A surface built from alanine, leucine and aromatic side chains, with basic residues along one edge, poses a problem of balance: a binder must cover nonpolar patches without stranding the polar groups between them. Such a site lay across the helices of a Sel1 repeat family protein from Actinomycetota, and a 71-residue minibinder was varied against it. Every structure and every effect on binding described here was computed rather than measured.

Target sequence, possibly one domain of the protein: MNDLGALYYMGDLVEQDYAKAAELYEMAADAGCFQSIINLGYIYEYGRTGKPDHTKAYQWYSLAAALAPSSEAVYKLGDMFGRGRAVPQDKSKAYRLYERSLELVRDDVEFVQPAIRIAAMLIDPDAPSCGIDRNPLRADALSAHRDWPAHRHRQRHDVLHQAPPRGDRRPREGPQARRNGRFCD

Starting binder: IKLFKPFDPPEEGIKAVRKGFEDVAREEIRKIEEKGKAKAKSKKDLEEVEKEVKEKEENLKEISRLLNDPN

Backbone model:
Amino acid sequence: MNDLGALYYMGDLVEQDYAKAAELYEMAADAGCFQSIINLGYIYEYGRTGKPDHTKAYQWYSLAAALAPSSEAVYKLGDMFGRGRAVPQDKSKAYRLYERSLELVRDDVEFVQPAIRIAAMLIDPDAPSCGIDRNPLRADALSAHRDWPAHRHRQRHDVLHQAPPRGDRRPREGPQARRNGRFCD
Amino acid sequence: IKLFKPFDPPEEGIKAVRKGFEDVAREEIRKIEEKGKAKAKSKKDLEEVEKEVKEKEENLKEISRLLNDPN
């Protein structure tokens, strides 16, 4: 059911149907499929069956993070606090969630998103105002994961993870750190 | 899993979510422990169940702290 839901979500082999994907993910979650809980978070975050609902996305991501040590779910919660989505903005808490997310990355070195976020925070001149001690040496070590040989398609956020959202879905979500330029803003 | 009324907005959002996920996770840990002990056939089996439960309890404690506590 989760794999079939992903096919309808992607729309590559079948006609895309987000409502069908959501239904299949709910059935899979009721049957104990953990990844389906995270995938429901994606559906609500990006408004795939209607308008974005960040409160419901937070509910599904927080449930996923509570049920199992998921770097992906904890990373998404970090993003929600970092941007103030469904919750008041709190970059110090976002940083701690990214650190926990990084700690939870098992042998899957392809989930680099928390390392990228932490590295950026460790070199930001405004990091101390968010309770983050700057550490350029650690930031450099964390960033080394981004230069792997397979990085030829480096834009590549969700392509290196399980059950990704629809192929072009990332453009809306990825560019949200668009202009301000300041990490702790 | 239907702990949050999927289409009803929580009145205080974050508080309702925090409450709901903790209760669900504790019940799931309890079920895992019960099932694992019922299936255990050796001391080693019991130790594996206890390790799994402990790891899940530590995960729940940490995520609850991260989400609920002020910095």
């Amino acid at each position: 059911m989760n794999d079939l839901g992903a096919l309808y979500y992607m729309g590559d082999l079948v006609e895309q149907d987000y409502a069908k994907a959501a239904e299949l993910y709910e059935m899979a979650a009721d049957a104990g499929c953990f990844q389906s809980i995270i995938n429901l978070g994606y559906i609500y975050e990006y408004g795939r069956t209607g308008k974005p609902d960040h409160t419901k996305a937070y509910q599904w991501y927080s449930l996923a993070a509570a049920l199992a040590p998921s770097s992906e779910a904890v990373y998404k919660l970090g993003d929600m606090f970092g941007r103030g989505r469904a919750v008041p903005q709190d970059k110090s808490k976002a940083y701690r969630l990214y650190e926990r997310s990084l700690e939870l990355v098992r042998d899957d070195v392809e989930f680099v998103q928390p390392a990228i976020r932490i590295a950026a925070m460790l070199i930001d001149p405004d990091a101390p105002s968010c309770g983050i001690d700057r550490n350029p040496l650690r930031a450099d070590a964390l960033s080394a994961h981004r230069d792997w040989p397979a990085h030829r398609h480096r834009q590549r956020h969700d392509v290196l993870h399980q059950a990704p959202p629809r192929g072009d879905r990332r453009p809306r979500e990825g560019p949200q750190a668009r202009r301000n330029g300041r990490f702790c803003d | 899993i239907k702990l949050f009324k999927p289409f009803d907005p929580p009145e205080e959002g974050i508080k309702a979510v925090r409450k709901g996920f903790e209760d669900v996770a504790r019940e799931e840990i309890r079920k895992i422990e019960e099932k694992g002990k019922a299936k255990a056939k050796s001391k080693k089996d019991l130790e594996e169940v206890e390790k799994e439960v402990k790891e899940k309890e530590e995960n729940l404690k940490e995520i609850s702290r991260l989400l609920n506590d002020p910095n």

The binder met the target with an N-terminal loop, two helices and a short tail. Each variant was compared with the parent sequence, meaning the best design up to that point. All mutations were in the binder.

## Variant 1

I14→V + N59→D + L60→F altered both helices. I14 had rested against target V87, N59 had hydrogen-bonded to the backbone of target A65 and touched P69, and L60 had grazed target A66. The variant underperformed badly in silico and was dropped. No reliable binding geometry emerged, so contacts could not explain the result. Aspartate lacks asparagine's hydrogen-bond donor, a possible cost, but no mutation was tested alone.

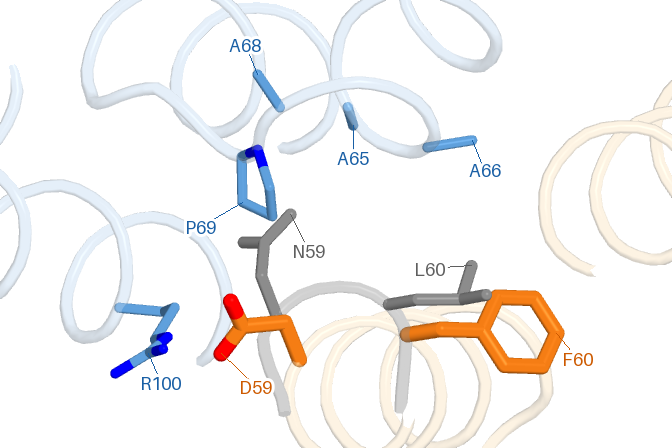
N59→D + L60→F near target A65, A66 and P69, with old side chains gray, new ones orange and target residues blue. Dashes in these pictures mark polar contacts in a single prediction; the description keeps to bonds found in a majority of the models.

## Variant 2

F7→Y + P10→S + K35→R changed three residues that had no lasting contact with the target. The variant came out far ahead in the prediction and became the parent sequence. Y7 lay against target T55, R35 hydrogen-bonded to the backbone of target D30, and S10 remained unengaged. Binder I1 also gained target A29 and W60. Better anchoring of the loop and first helix was a plausible cause, though the credit could not be divided.

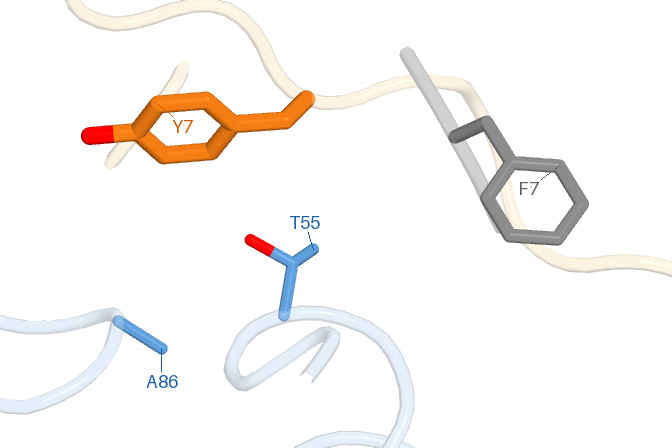
F7→Y beside target T55 and A86, with the old binder superimposed on the new pose.

## Variant 3

In I32→F + D69→E, the isoleucine had lacked a steady partner, while the aspartate had made a backbone hydrogen bond to target K93. The pair was predicted to stabilize the complex, and both were kept. E69 preserved that bond, and F32 had no steady partner in this model either. The new contacts arose elsewhere, joining binder L3, F4 and K5 to target L63, K56 and Q59, respectively. Nothing at the mutated positions explained the gain.

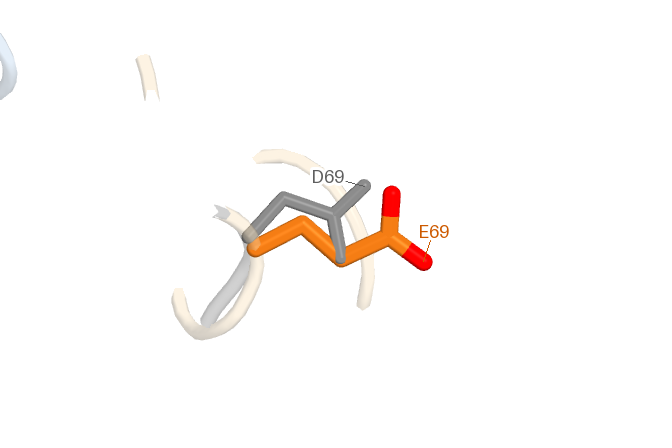
D69→E, with no target residue near enough to be drawn.

## Variant 4

N68→F replaced a second-helix residue that had only brushed target K93. It outperformed the parent sequence in silico and was carried forward. F68 touched target Y58 and K93 only lightly, but the binder's loop contacts changed: I1 gained target I37 and F4 made a backbone hydrogen bond to target Q59, while I1 and L3 left target L63. The benefit belonged to this single mutation, although it may have been indirect.

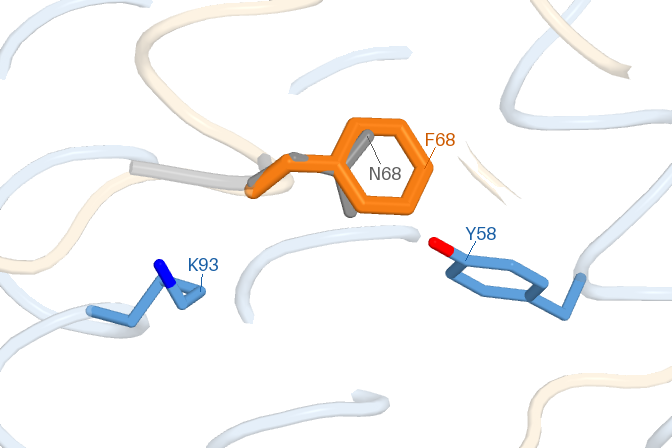
N68→F beside target Y58 and K93.

## Variant 5

K5→P put a ring into the N-terminal loop, where lysine had made glancing contact with target Q59. The prediction was essentially unchanged, and lysine was retained. P5 skimmed the same residue, and binder F4 gained target S62. The position apparently needed neither a positive charge nor a backbone NH.

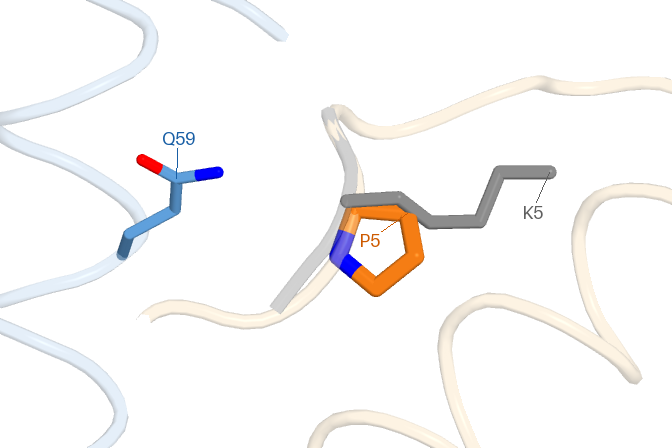
K5→P beside target Q59.

## Variant 6

E28→D + E69→G trimmed two glutamates. E28 had lain against target F34 and L67, and E69 had made the backbone hydrogen bond to target K93. Together the mutations were predicted to destabilize the complex severely. D28 kept only target L67, and G69 had no steady contact. Binder F32, which touched target F34 in the parent sequence, lost it, and binder L66 lost its bond to target K93. Thinner cover of the nonpolar patch, a more flexible tail, or both could have been responsible.

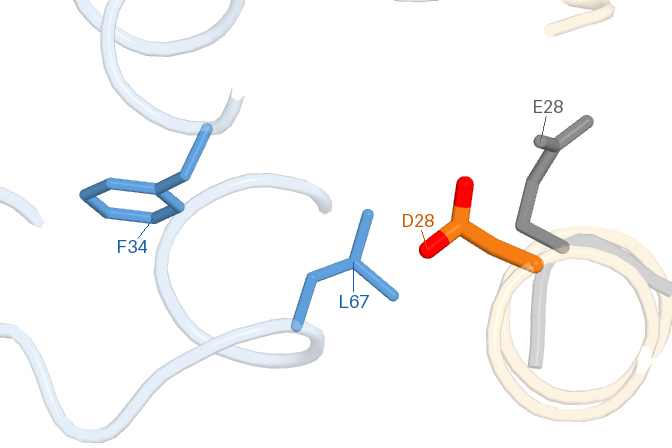
E28→D beside target F34 and L67.

## Variant 7

N71→P changed the C-terminal residue, which had leaned on target R96. The variant came out level in the prediction and was not adopted. Proline kept that contact, although binder L66 and E69 lost their backbone hydrogen bonds to target K93. Those bonds therefore seemed dispensable here.

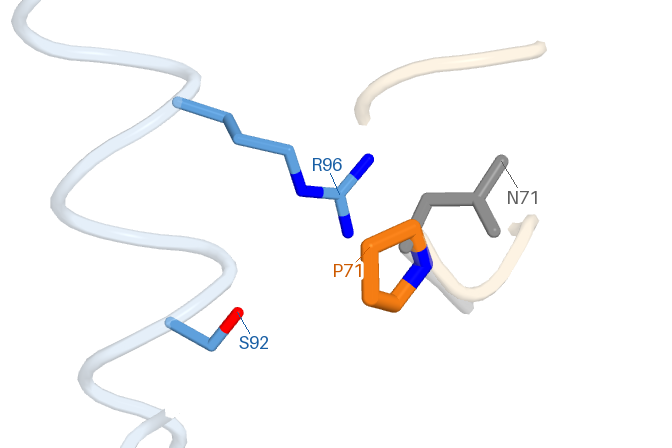
N71→P near target S92 and R96.

## Variant 8

P6→D + E28→D replaced a proline that had touched target T55 and the glutamate that had covered target F34 and L67. This combination underperformed in silico. D6 kept target T55 and added a hydrogen bond to Q59, while D28 again missed target F34, and binder I29 and F32 lost their contacts. The recurrence cast suspicion on D28, but removing proline might also have loosened the loop.

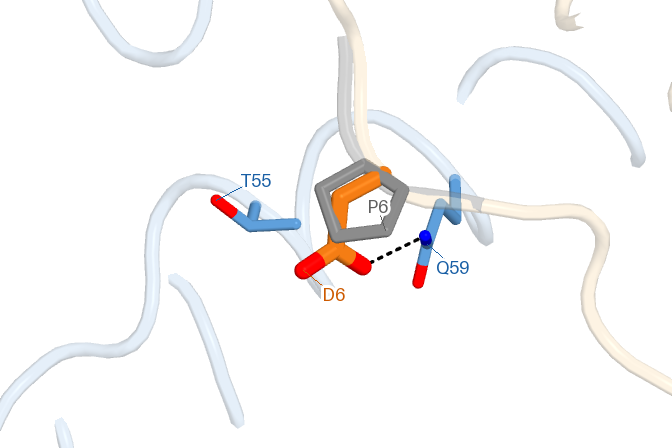
P6→D beside target T55 and Q59.

## Variant 9

E69→D + N71→P altered the tail at its backbone bond to target K93 and its contact with target R96. The pair was predicted neither to stabilize nor to destabilize the complex appreciably, and the parent sequence stood. D69 and P71 only grazed those partners, again suggesting that close tail contacts mattered little. The harmless return of aspartate also hinted, without proving, that variant 3 owed more to F32.

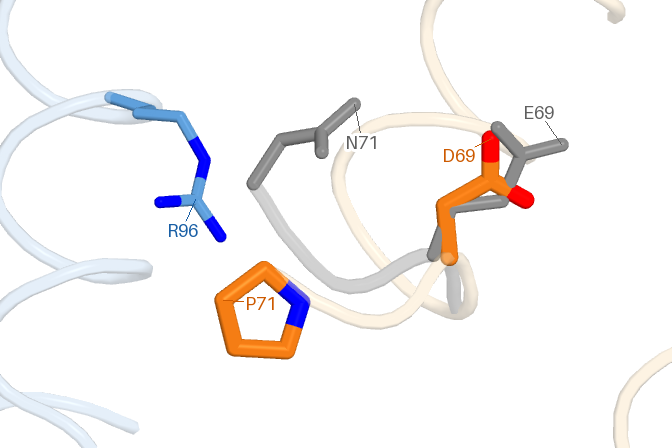
E69→D + N71→P near target R96.

## Variant 10

L67→Q placed an amide where the binder's leucine had nestled against target L77 and L97. It performed about as well as the parent sequence in silico and was not retained. Q67 hydrogen-bonded to target Y58, lay against target Y58, L77 and F81, and made a backbone bond to target K93. A polar partner probably offset the cost of placing an amide among nonpolar groups. Binder E28, I29 and F32 also lost contacts at the target's F34 and L67 patch, so such losses did not always carry a net penalty.

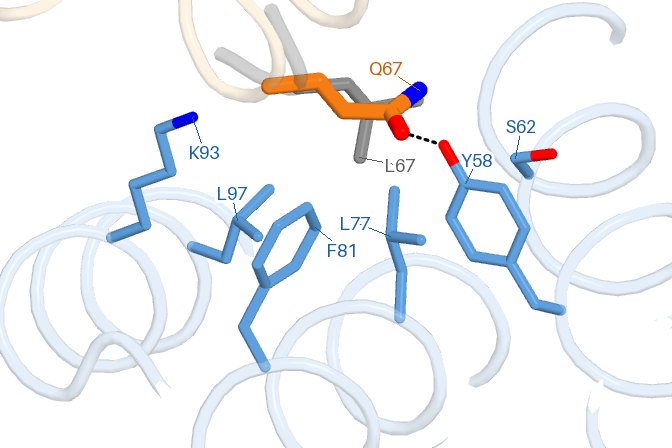
Binder L67→Q among target Y58, L77, F81, K93 and L97.

## Variant 11

I29→F + L67→P + E69→R changed three contact residues. Binder I29 had touched target L67, binder L67 had met target L77 and L97, and E69 had made a backbone bond to target K93. The variant fell far behind in the prediction, and no dependable model of the complex resulted. Proline may have disrupted the second helix, and arginine may have been repelled by the basic edge, but neither effect could be separated from the added bulk of F29.

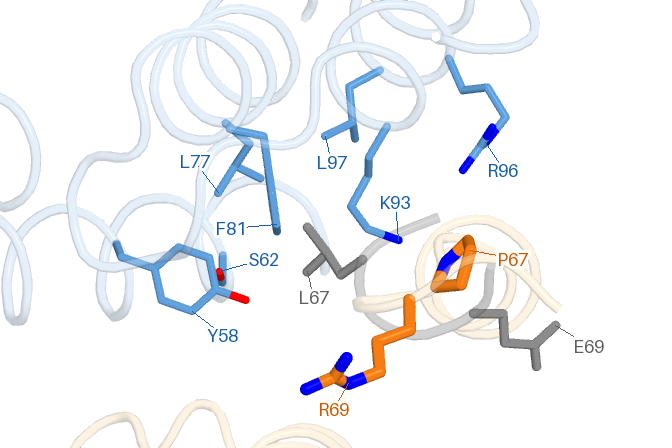
Binder L67→P + E69→R near target L77, K93, R96 and L97, with the variant superimposed on the earlier pose.

## Variant 12

E28→L removed the charge from the side chain lying against target F34 and L67. The predicted outcome was a draw, and glutamate stayed. L28 kept both contacts, and binder K31 formed a salt bridge with target D30. Since leucine and glutamate both offer more hydrocarbon than aspartate, nonpolar surface probably mattered more than charge at this position.

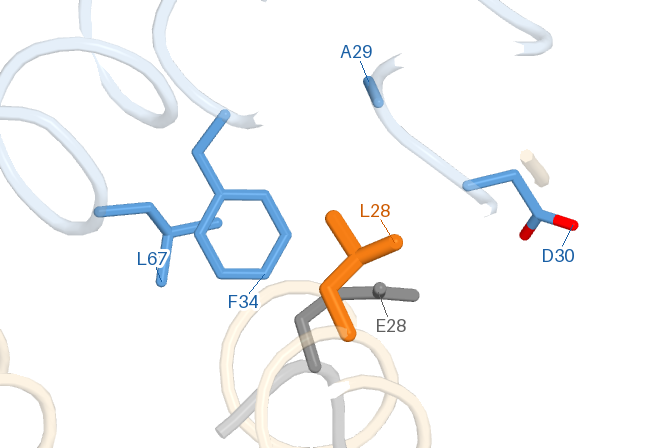
E28→L near target A29, D30, F34 and L67.

## Variant 13

E62→D shortened an acidic side chain that had just reached target R100. The variant came out neither ahead nor behind in the prediction and was set aside. D62 remained in marginal contact with that arginine, as suited a peripheral position. Binder E28 lost target F34 here too, a further sign that this contact alone did not decide the outcome.

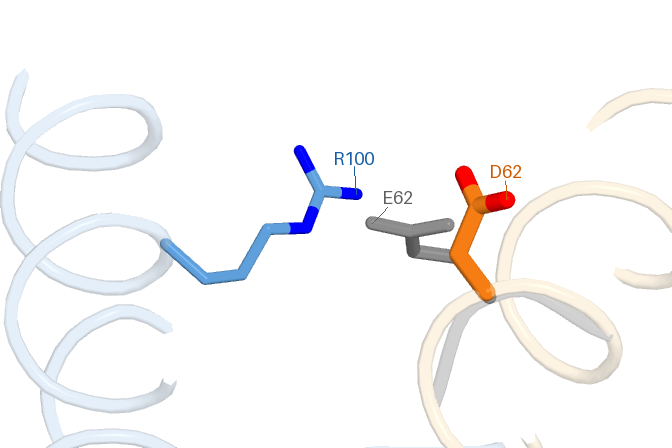
E62→D beside target R100.

## Variant 14

Y7→I + F21→N removed two aromatic rings. In the parent sequence, Y7 had settled against target Y58, V87 and P88, and F21 had covered target S62, L63 and A66. The mutations were predicted to destabilize the complex. The binder shifted, leaving I7 only skimming target T55 and Q59 and separating I1 from target A29, I37 and W60. N21 hydrogen-bonded to target S62 and kept L63, but lost A66. The new polar bonds apparently did not repay the lost aromatic packing, although neither mutation was isolated.

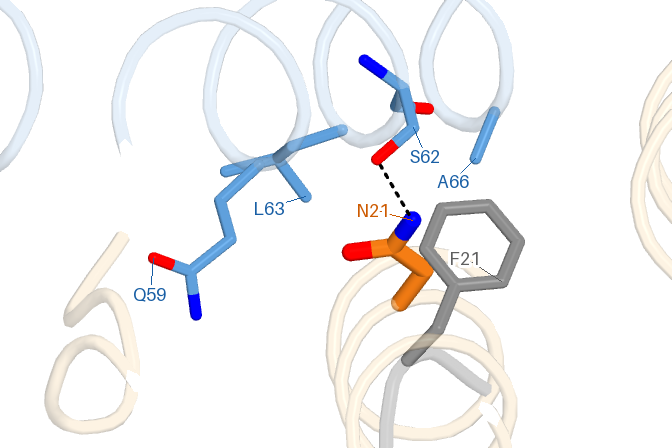
F21→N near target Q59, S62, L63 and A66.

## Variant 15

A25→M + R35→L changed two first-helix residues with only light contacts in the parent sequence: A25 with target L63, A66 and L67, and R35 with target D30, A31 and G32. In silico, the variant underperformed. M25 pressed more fully against alanine's neighbours, but L35 had no steady partner, and binder V24 and I1 lost target L63 and W60, respectively. Methionine may have crowded a close fit, or arginine may have been missed near the target's aspartate.

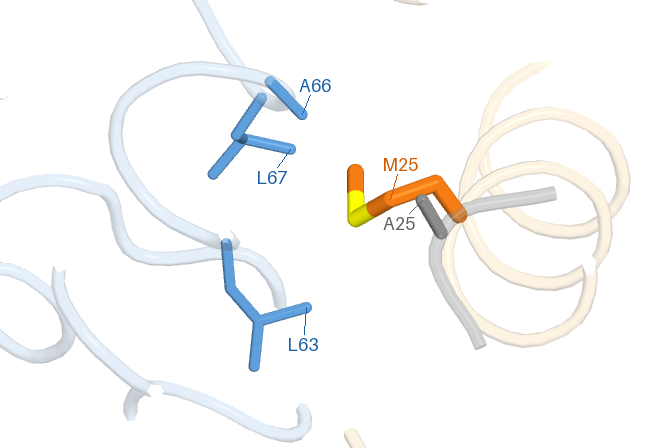
A25→M beside target L63, A66 and L67.

## Variant 16

Y7→I + R35→E replaced the tyrosine lying on target Y58, V87 and P88 and reversed the charge of the arginine bordering target D30, A31 and G32. It came out behind in the prediction. I7 held target Y58 and V87 but not P88, and E35 made no lasting contact. Reduced loop packing and repulsion from target D30 were both plausible causes. Each position had also been changed in another losing pair, but never alone.

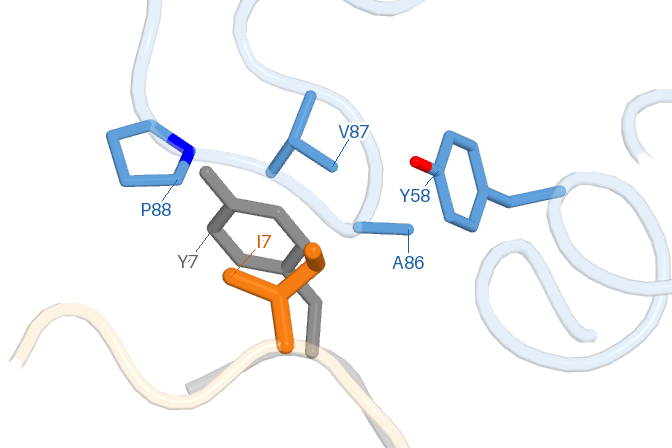
Y7→I near target Y58, A86, V87 and P88.

## The resulting binder and its site

The best design overall was variant 4, carrying F7→Y + P10→S + I32→F + K35→R + N68→F + D69→E. It far outperformed the starting binder in silico.

Final sequence: IKLFKPYDPSEEGIKAVRKGFEDVAREEIRKFEERGKAKAKSKKDLEEVEKEVKEKEENLKEISRLLFEPN

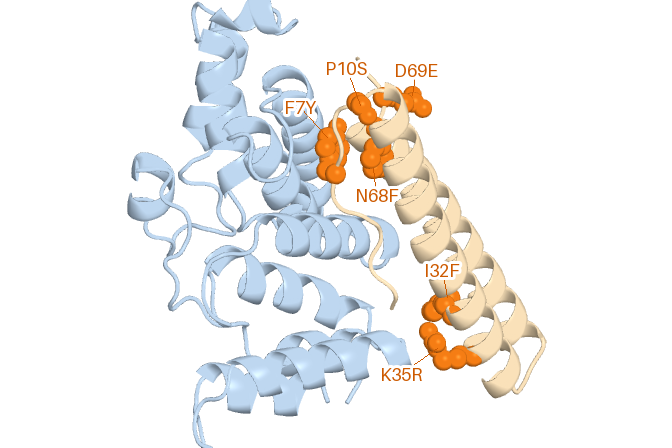
The whole final complex, with the target pale blue, the binder pale orange and the side chains that differ from the start as orange spheres.

The predictions favored broad nonpolar coverage, supported by backbone hydrogen bonds. In the loop, this meant an aliphatic I1 against target A29, I37 and W60, an aromatic F4 on target Q59 and L63, and tyrosine at position 7 against target Y58, V87 and P88. In the first helix, they favored an aromatic F21 over target S62, L63 and A66, a small residue at 25, glutamate or leucine at 28, phenylalanine at 32 by target F34, and arginine at 35 near target D30. Most of these preferences rested on modelled contacts or combined mutations.

In the second helix, the favored design offered the amide of N59 to the backbone of target A65 and A66, and set L66 against target R96, L97 and R100. Binder position 67 accepted leucine or a hydrogen-bonded glutamine, and phenylalanine at 68 was the only gain traced to a single mutation. Positions 5, 62 and 71 tolerated the changes tried. The predictions disfavored combinations that removed the rings at 7 and 21, placed aspartate at 28 or 59, enlarged residue 25, replaced R35, or introduced proline at 67 or glycine or arginine at 69.